# Nanobody variants against a Phyllobacteriaceae acyl carrier protein

Target, acyl carrier protein from Phyllobacteriaceae: MRNNTAHTHLDDSVSAVRQMVADILLMPVERVDCHCELAQLPDWDSIVHLTLLMVIEERTGTELDIRKLKSTSSVAEVARMLDRPAATLH

Starting nanobody, numbered sequentially like the target: DVQLVESGGGVVQPGGSLRLSCVASGYSFSNSPVGWYRQAPGKEREKVAHILSGGITLYADSAKGRFTISRDESKNTVYLQMNSLRPEDTAAYYCRALIGPFRVSYWGQGTLVTVSS

A model of the two together, with the target as the first chain:
């Protein structure tokens, strides 16, 4: 019971965001590069980008600020936004 | 053993409508992302519309306002309703789905749509 943050883990968040992106783009998850800019993924456009925001909110309950999630972000960077405890403090 | 089968293609006049169907056999794809693609002669295959497991839809610019993708879970079927058809919509239309816990990609055999001018 020492680990008060036991269920928040970046690897789990990276895997979840990666799968969301793979589903949106209809591509195998292993083809989704977690470190390149989202805009560099095949067929990424503004509608795919907004769709990712909607899927994240629907699946996690986390409302991300659209201004902070940029097309230059990576899957790993989006996952960090989901895992940040400081986000609850504004 | 998983197969996607498209149907509903045909010949139609400009301004007409068609409804394409994609039926999965061998596995439920109600929780699967599904998309429609098309390939005109001499052109590369292009995305038309996608529907996610949660019901969110995405459309290519060429399809917006004219095409509607939908899912009937009870029939294990995804539809593409195509309205206001134009000669440039003439293509083979393919269904694609990511099926199962490992999201394996499957393609259907295609259904032909011809819009005669």
């Amino acid at each position: 019971m020492r680990n008060n943050t036991a269920h928040t883990h970046l690897d789990d968040s990276v895997s979840a965001v990666r799968q969301m992106v793979a589903d949106i783009l209809l591509m195998p998850v292993e083809r989704v590069d977690c470190h390149c800019e989202l805009a560099q993924l095949p067929d990424w456009d503004s509608i795919v980008h907004l769709t990712l925001l909607m899927v994240i909110e629907e699946r996690t309950g986390t409302e991300l600020d659209i201004r902070k999630l940029k097309s230059t972000s990576s899957v790993a960077e989006v996952a960090r936004m989901l895992d940040r405890p400081a986000a609850t403090l504004h | 053993d998983v197969q996607l089968v498209e149907s509903g293609g045909g010949v139609v006049q400009p301004g007409g409508s068609l409804r394409l169907s994609c039926v999965a056999s061998g596995y439920s794809f109600s929780n699967s992302p599904v998309g429609w693609y098309r390939q005109a002669p001499g052109k590369e295959r292009e995305k038309v519309a996608h529907i996610l497991s949660g019901g969110i839809t995405l459309y290519a610019d060429s399809a917006k306002g004219r095409f509607t993708i939908s899912r009937d879970e009870s029939k294990n079927t995804v539809y593409l309703q195509m309205n206001s058809l134009r000669p440039e919509d003439t293509a083979a239309y393919y269904c694609r789905a990511l099926i199962g816990p490992f999201r394996v990609s499957y393609w259907g055999q295609g259904t032909l749509v011809t819009v005669s001018s």

All structures and reported effects come from computational prediction of the interface, not from measurement.

## Proline 101 to glutamate

Pro101, in the nanobody's CDR3, has no steady contact with the target. With glutamate there, predicted binding is essentially unchanged. Glu101 also makes no lasting contact, and the starting sequence remains the working design.

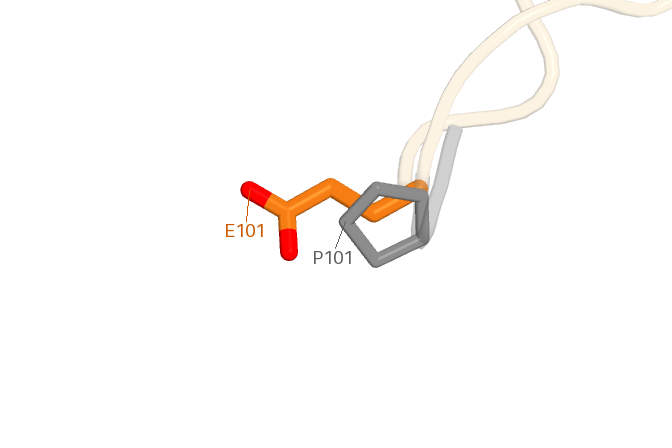
Proline 101 to glutamate, with no target residue near enough to draw; close-ups show old side chains in gray, new ones in orange and target residues in blue. Only one of the repeated predictions is pictured each time, with dashes for its possible hydrogen bonds; the text follows the consensus of the predictions, so the two can differ.

## Valine 34 to tyrosine and arginine 103 to threonine

Val34 in CDR1 grazes target Leu26, while Arg103 in CDR3 forms a salt bridge with target Asp23. The variant is predicted to bind more weakly and is set aside. It has no reliable pose, but threonine cannot supply the positive charge, and the bulkier tyrosine may also contribute.

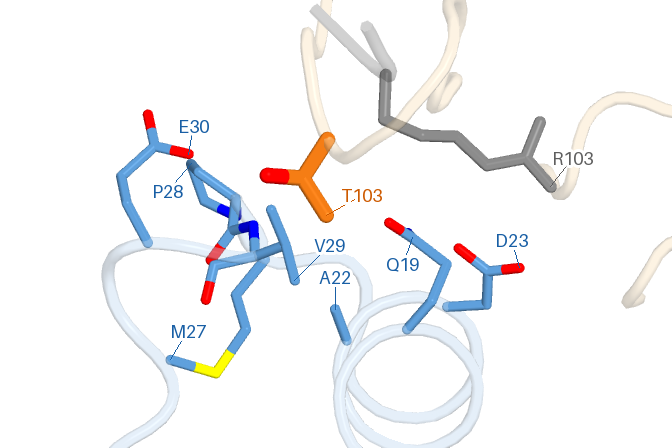
Arginine 103 to threonine on the earlier pose, with target Gln19, Asp23 and Pro28.

## Asparagine 31 to aspartate and arginine 96 to asparagine

Asn31 in CDR1 has no stable target contact, and Arg96 in CDR3 hydrogen-bonds to the backbone of target Leu26. This pair is predicted to stabilize the complex greatly and becomes the working design. Asp31 remains off the interface, and Asn96 only brushes Leu26. Removing a long, charged side chain may let the hydrophobic target loop settle against the nanobody, although neither mutation is tested alone.

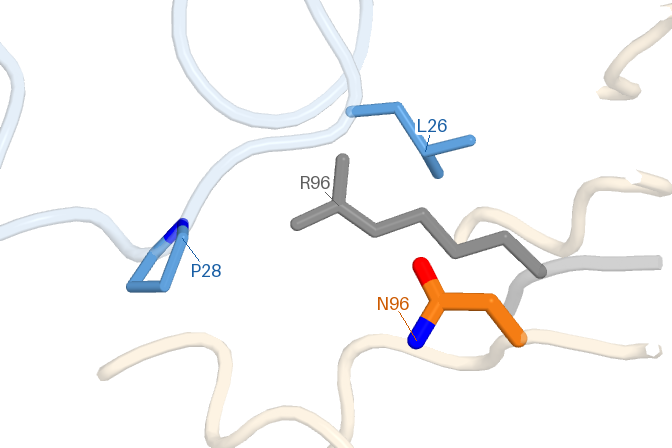
Arginine 96 to asparagine, with target Leu26 and Pro28.

## Proline 33 to serine and arginine 103 to proline

Pro33 in CDR1 rests against target Asp23 and Leu26. Arg103 pairs with target Asp23, hydrogen-bonds to Gln19 and contacts Pro28, though it lies near the like-charged Arg59. Together the mutations are predicted to weaken binding severely, and both are dropped. The pose is uncertain; lost ring packing, a lost charge pair or a constrained CDR3 backbone could each be responsible.

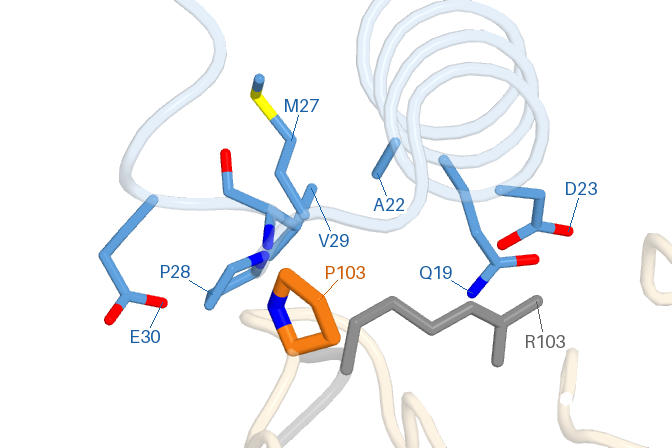
Arginine 103 to proline on the earlier pose, with target Gln19, Asp23 and Pro28.

## Glycine 54 to asparagine and leucine 98 to arginine

Gly54 in CDR2 lightly contacts target Glu58, and Leu98 in CDR3 packs against target Leu26 and Met27. The variant is predicted to bind far more weakly and is not kept. No dependable pose emerges. A charge on this hydrophobic patch is a plausible cause, though Asn54 may share the blame.

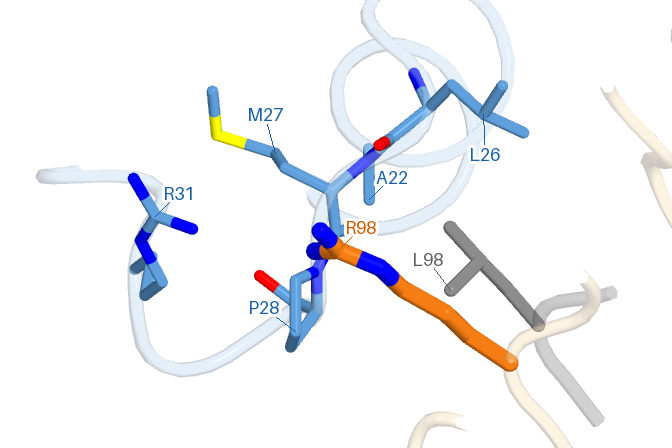
Leucine 98 to arginine on the earlier pose, with target Leu26, Met27 and Pro28.

## Glycine 54 to serine and proline 101 to glutamate

Gly54 sits at the edge of target Glu58, and the backbone of Pro101 now hydrogen-bonds to target Gln19. The combination is predicted to strengthen binding and is carried forward. Both contacts persist, while nanobody His50 gains a hydrogen bond to the target's Asp23 backbone and Arg103 gains packing against target Val29. Glu101 alone was neutral earlier, which points tentatively to Ser54, but that comparison used a different background.

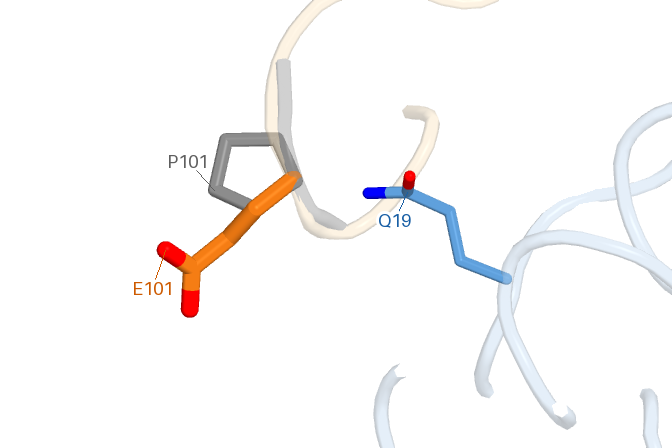
Proline 101 to glutamate, with target Gln19.

## Proline 33 to valine and asparagine 96 to arginine

Pro33 lies against target Asp23 and Leu26, and Asn96 just reaches Leu26. These mutations are predicted to destabilize the complex substantially, so the working design stands. The pose is unresolved. The loss fits the earlier gain on removing Arg96, but replacing the proline could also account for it.

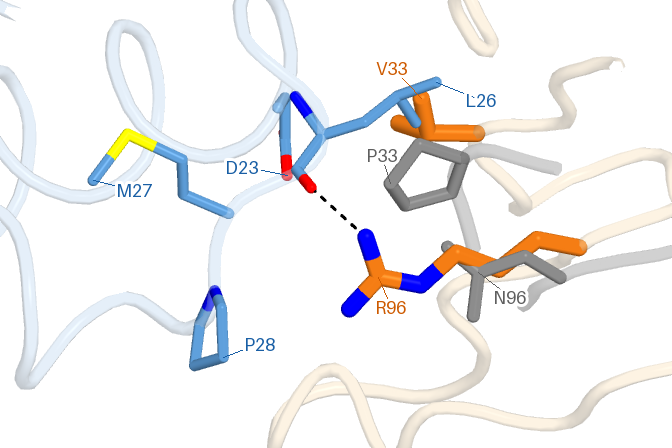
Proline 33 to valine and asparagine 96 to arginine, with target Asp23, Leu26 and Pro28.

## Proline 33 to asparagine and arginine 103 to tyrosine

Both original residues contact target Asp23, Pro33 by packing and Arg103 by a salt bridge; the arginine also lies along target Gln19, Pro28 and Val29. Predicted to bind much more weakly, the variant is discarded. It cannot be placed with confidence, and probably suffers because neither replacement offers a compact ring at 33 or a positive charge at 103.

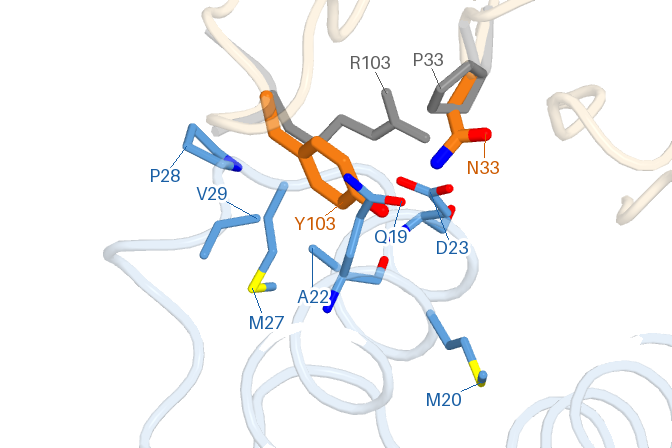
Proline 33 to asparagine and arginine 103 to tyrosine on the earlier pose, with target Gln19, Asp23 and Pro28.

## Arginine 103 to phenylalanine

Here Arg103 changes alone, giving up the side chain that pairs with target Asp23 and packs against Gln19, Pro28 and Val29. Phenylalanine is predicted to weaken binding and is not adopted. The nanobody docks differently, with Phe103 against target Val55, Glu58 and Arg59. This suggests that the arginine helps fix the orientation in a way that hydrophobic bulk cannot.

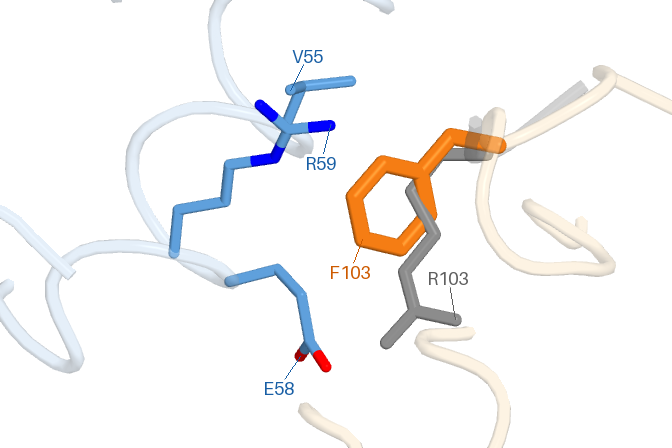
Arginine 103 to phenylalanine, with the old binder laid onto the new pose beside target Val55, Glu58 and Arg59.

## Leucine 58 to alanine and leucine 98 to isoleucine

Leu58 in CDR2 skims target Ile24 and Thr51, and Leu98 covers target Leu26 and Met27. The pair is predicted to destabilize the complex sharply and is rejected. With no trustworthy pose, the cause can only be inferred: alanine removes nonpolar surface, while isoleucine branches closer to the backbone and may fit the target loop poorly.

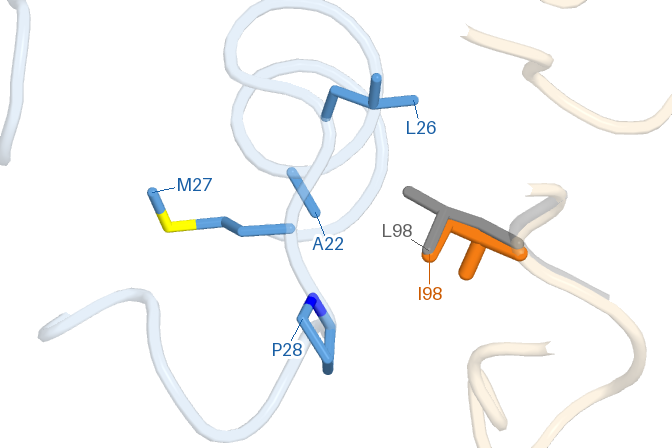
Leucine 98 to isoleucine on the earlier pose, with target Leu26 and Met27.

## Leucine 52 to isoleucine and asparagine 96 to threonine

Leu52 in CDR2 packs against target Asp23 and Ile24, and Asn96 makes marginal contact with target Leu26. The variant is predicted to bind about as tightly as the working design, which is retained. Ile52 keeps both contacts, and Thr96 packs against Leu26. Elsewhere, nanobody Lys47 gains a salt bridge to target Asp43, while Pro33 loses Leu26. Both positions seem to accept a similarly sized side chain.

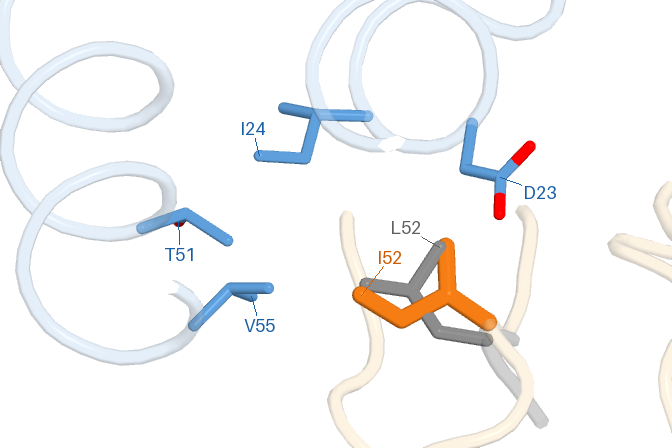
Leucine 52 to isoleucine, with target Asp23 and Ile24.

## Isoleucine 56 to leucine and glutamate 101 to arginine

Ile56 in CDR2 loosely contacts target Thr51, Met54, Val55 and Glu58, and the Glu101 backbone bonds to target Gln19. The variant is predicted to bind far more weakly and is not pursued. Its pose shifts, placing Leu56 on target Thr62 and leaving Arg101 without a steady partner. The charge reversal, the altered branching or both may disfavor the previous orientation.

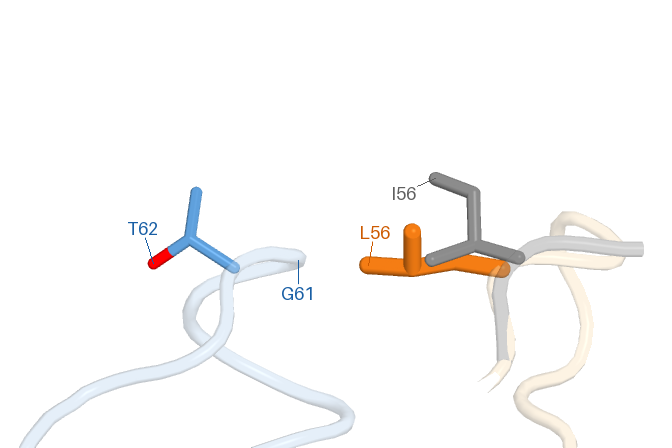
Isoleucine 56 to leucine, with the old binder laid onto the new pose beside target Gly61 and Thr62.

## Proline 33 to valine and glutamate 101 to serine

Pro33 contacts target Asp23 and Leu26, whereas Glu101 reaches target Gln19 through its backbone. Changing both is predicted to weaken binding greatly, and neither mutation is kept. The pose is ill defined. Because serine could in principle preserve a backbone bond, losing the proline is the likelier cause.

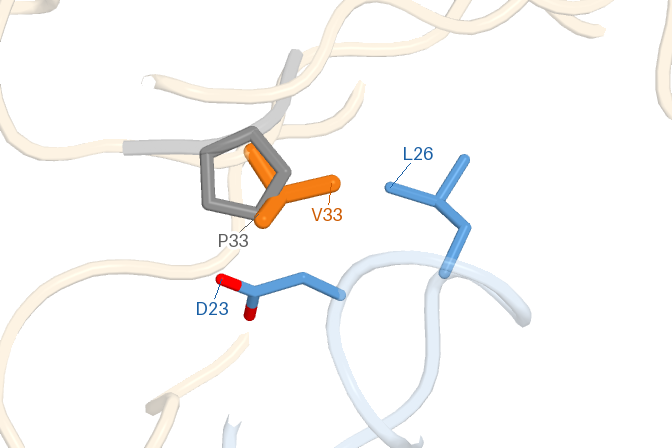
Proline 33 to valine on the earlier pose, with target Asp23 and Leu26.

## Isoleucine 56 to leucine

Ile56, which lightly touches the target helix from Thr51 to Glu58, now changes alone. Leucine is predicted to destabilize the complex, so isoleucine stays. Leu56 packs against target Met54 only, suggesting that a spread of light contacts suits this surface better. The loss is smaller than with Arg101 present, implying that the arginine added its own penalty.

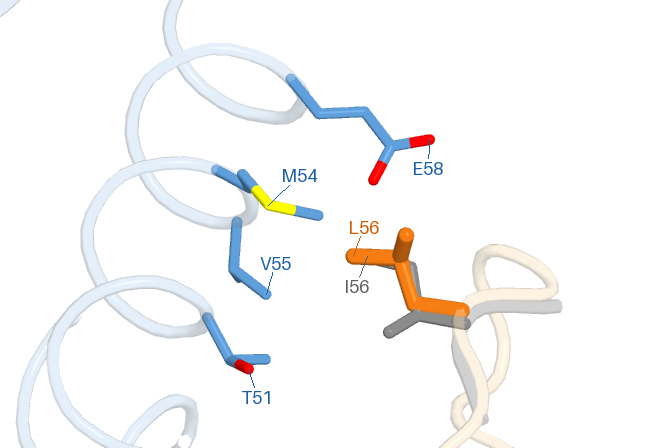
Isoleucine 56 to leucine, with target Thr51, Met54, Val55 and Glu58.

## Leucine 52 to phenylalanine and leucine 98 to isoleucine

Leu52 sits against target Asp23 and Ile24, and Leu98 against target Leu26 and Met27. The variant is predicted to bind much more weakly and is set aside. No convincing pose is found. An aromatic ring may crowd position 52, but Ile98 also appeared in an earlier large loss.

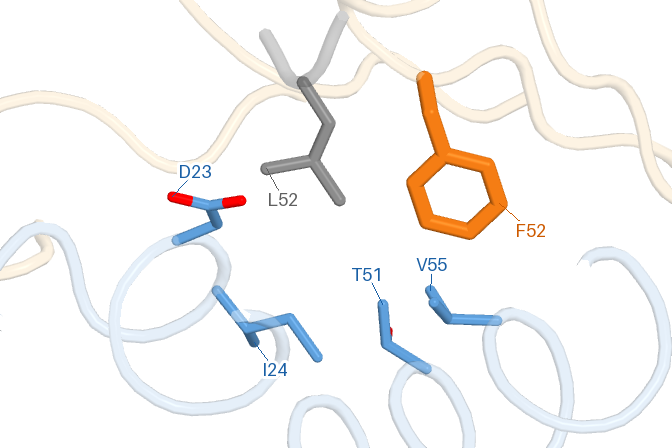
Leucine 52 to phenylalanine, with target Asp23, Ile24, Thr51 and Val55.

## Leucine 52 to phenylalanine and asparagine 96 to arginine

Leu52 packs against target Asp23 and Ile24, while Asn96 borders target Leu26. These mutations are predicted to destabilize the complex severely and are dropped. The pose is again uncertain. Both add bulk beside the same stretch of target and may crowd it, though their effects cannot be separated.

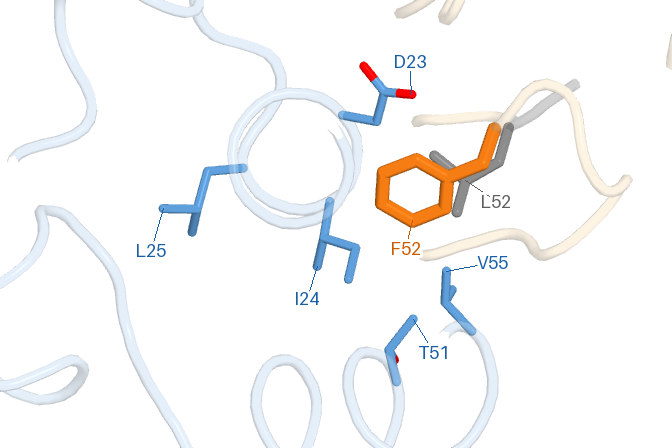
Leucine 52 to phenylalanine on the earlier pose, with target Asp23, Ile24 and Leu25.

## Proline 33 to leucine and serine 54 to arginine

Pro33 abuts target Asp23 and Leu26, and Ser54 grazes target Glu58. The pair is predicted to weaken binding drastically, leaving the working design unchanged. There is no reliable pose. Arginine could in principle pair with Glu58, but any benefit is apparently outweighed by its size or the loss of proline.

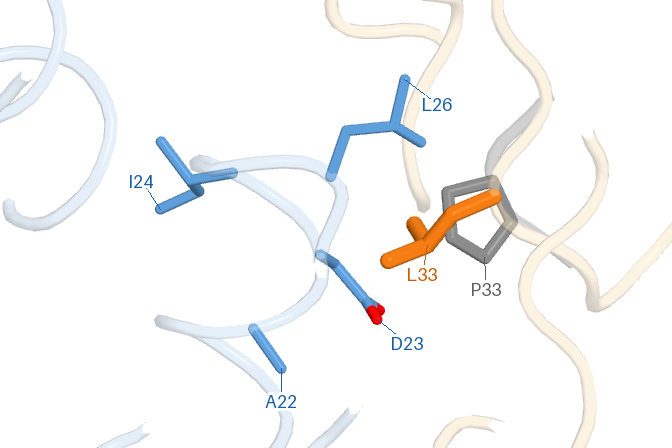
Proline 33 to leucine on the earlier pose, with target Asp23 and Leu26.

## Phenylalanine 102 to tyrosine

Phe102 in CDR3 shares a backbone-to-backbone hydrogen bond with target Val29. The tyrosine variant is predicted to bind more tightly and becomes the working design. The same bond persists, so the contacts at this position do not explain the gain.

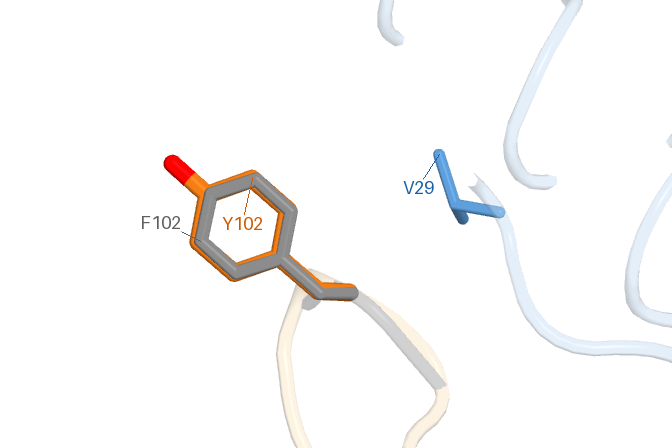
Phenylalanine 102 to tyrosine, with target Val29.

## Final design and interface preferences

The best design carries Asp31, Ser54, Asn96, Glu101 and Tyr102. It has a confidently modelled interface and is predicted to bind far more tightly than the starting nanobody.

Final sequence: DVQLVESGGGVVQPGGSLRLSCVASGYSFSDSPVGWYRQAPGKEREKVAHILSSGITLYADSAKGRFTISRDESKNTVYLQMNSLRPEDTAAYYCNALIGEYRVSYWGQGTLVTVSS

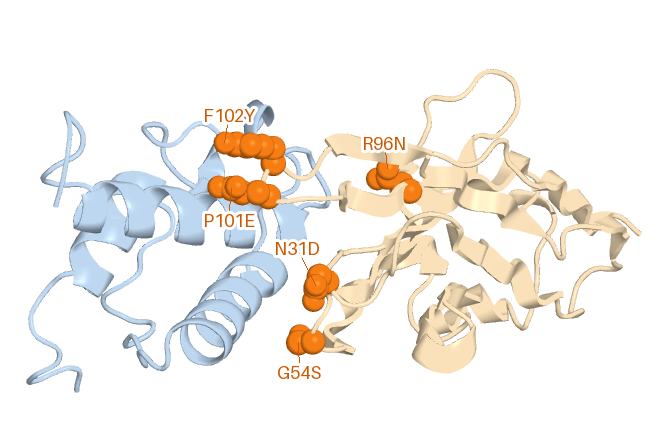
The final complex, with the target in pale blue, the nanobody in pale orange and side chains that differ from the start as orange spheres.

The predictions favor a close fit around the target segment from Asp23 to Val29. Nanobody Pro33, Tyr37, Lys47, His50 and Leu98 surround target Leu26, and Tyr37, Lys47 and His50 also hydrogen-bond to the target backbone. In CDR3, the models favor arginine at 103 to pair with target Asp23, tyrosine at 102, and a short polar residue such as asparagine or threonine at 96. The backbones of Glu101 and Tyr102 engage target Gln19 and Val29.

In CDR2, leucine or isoleucine at 52 suits target Ile24, and serine at 54 hydrogen-bonds to target Glu58. Ile56 and Leu58 cover target Met54 and Thr51, respectively.

The clearest changes to avoid are phenylalanine at 103 and leucine at 56, each predicted to weaken binding on its own. Evidence from paired mutations also argues against replacing Pro33 or Leu98, placing an aromatic ring at 52, or putting arginine at 54, 96 or 101.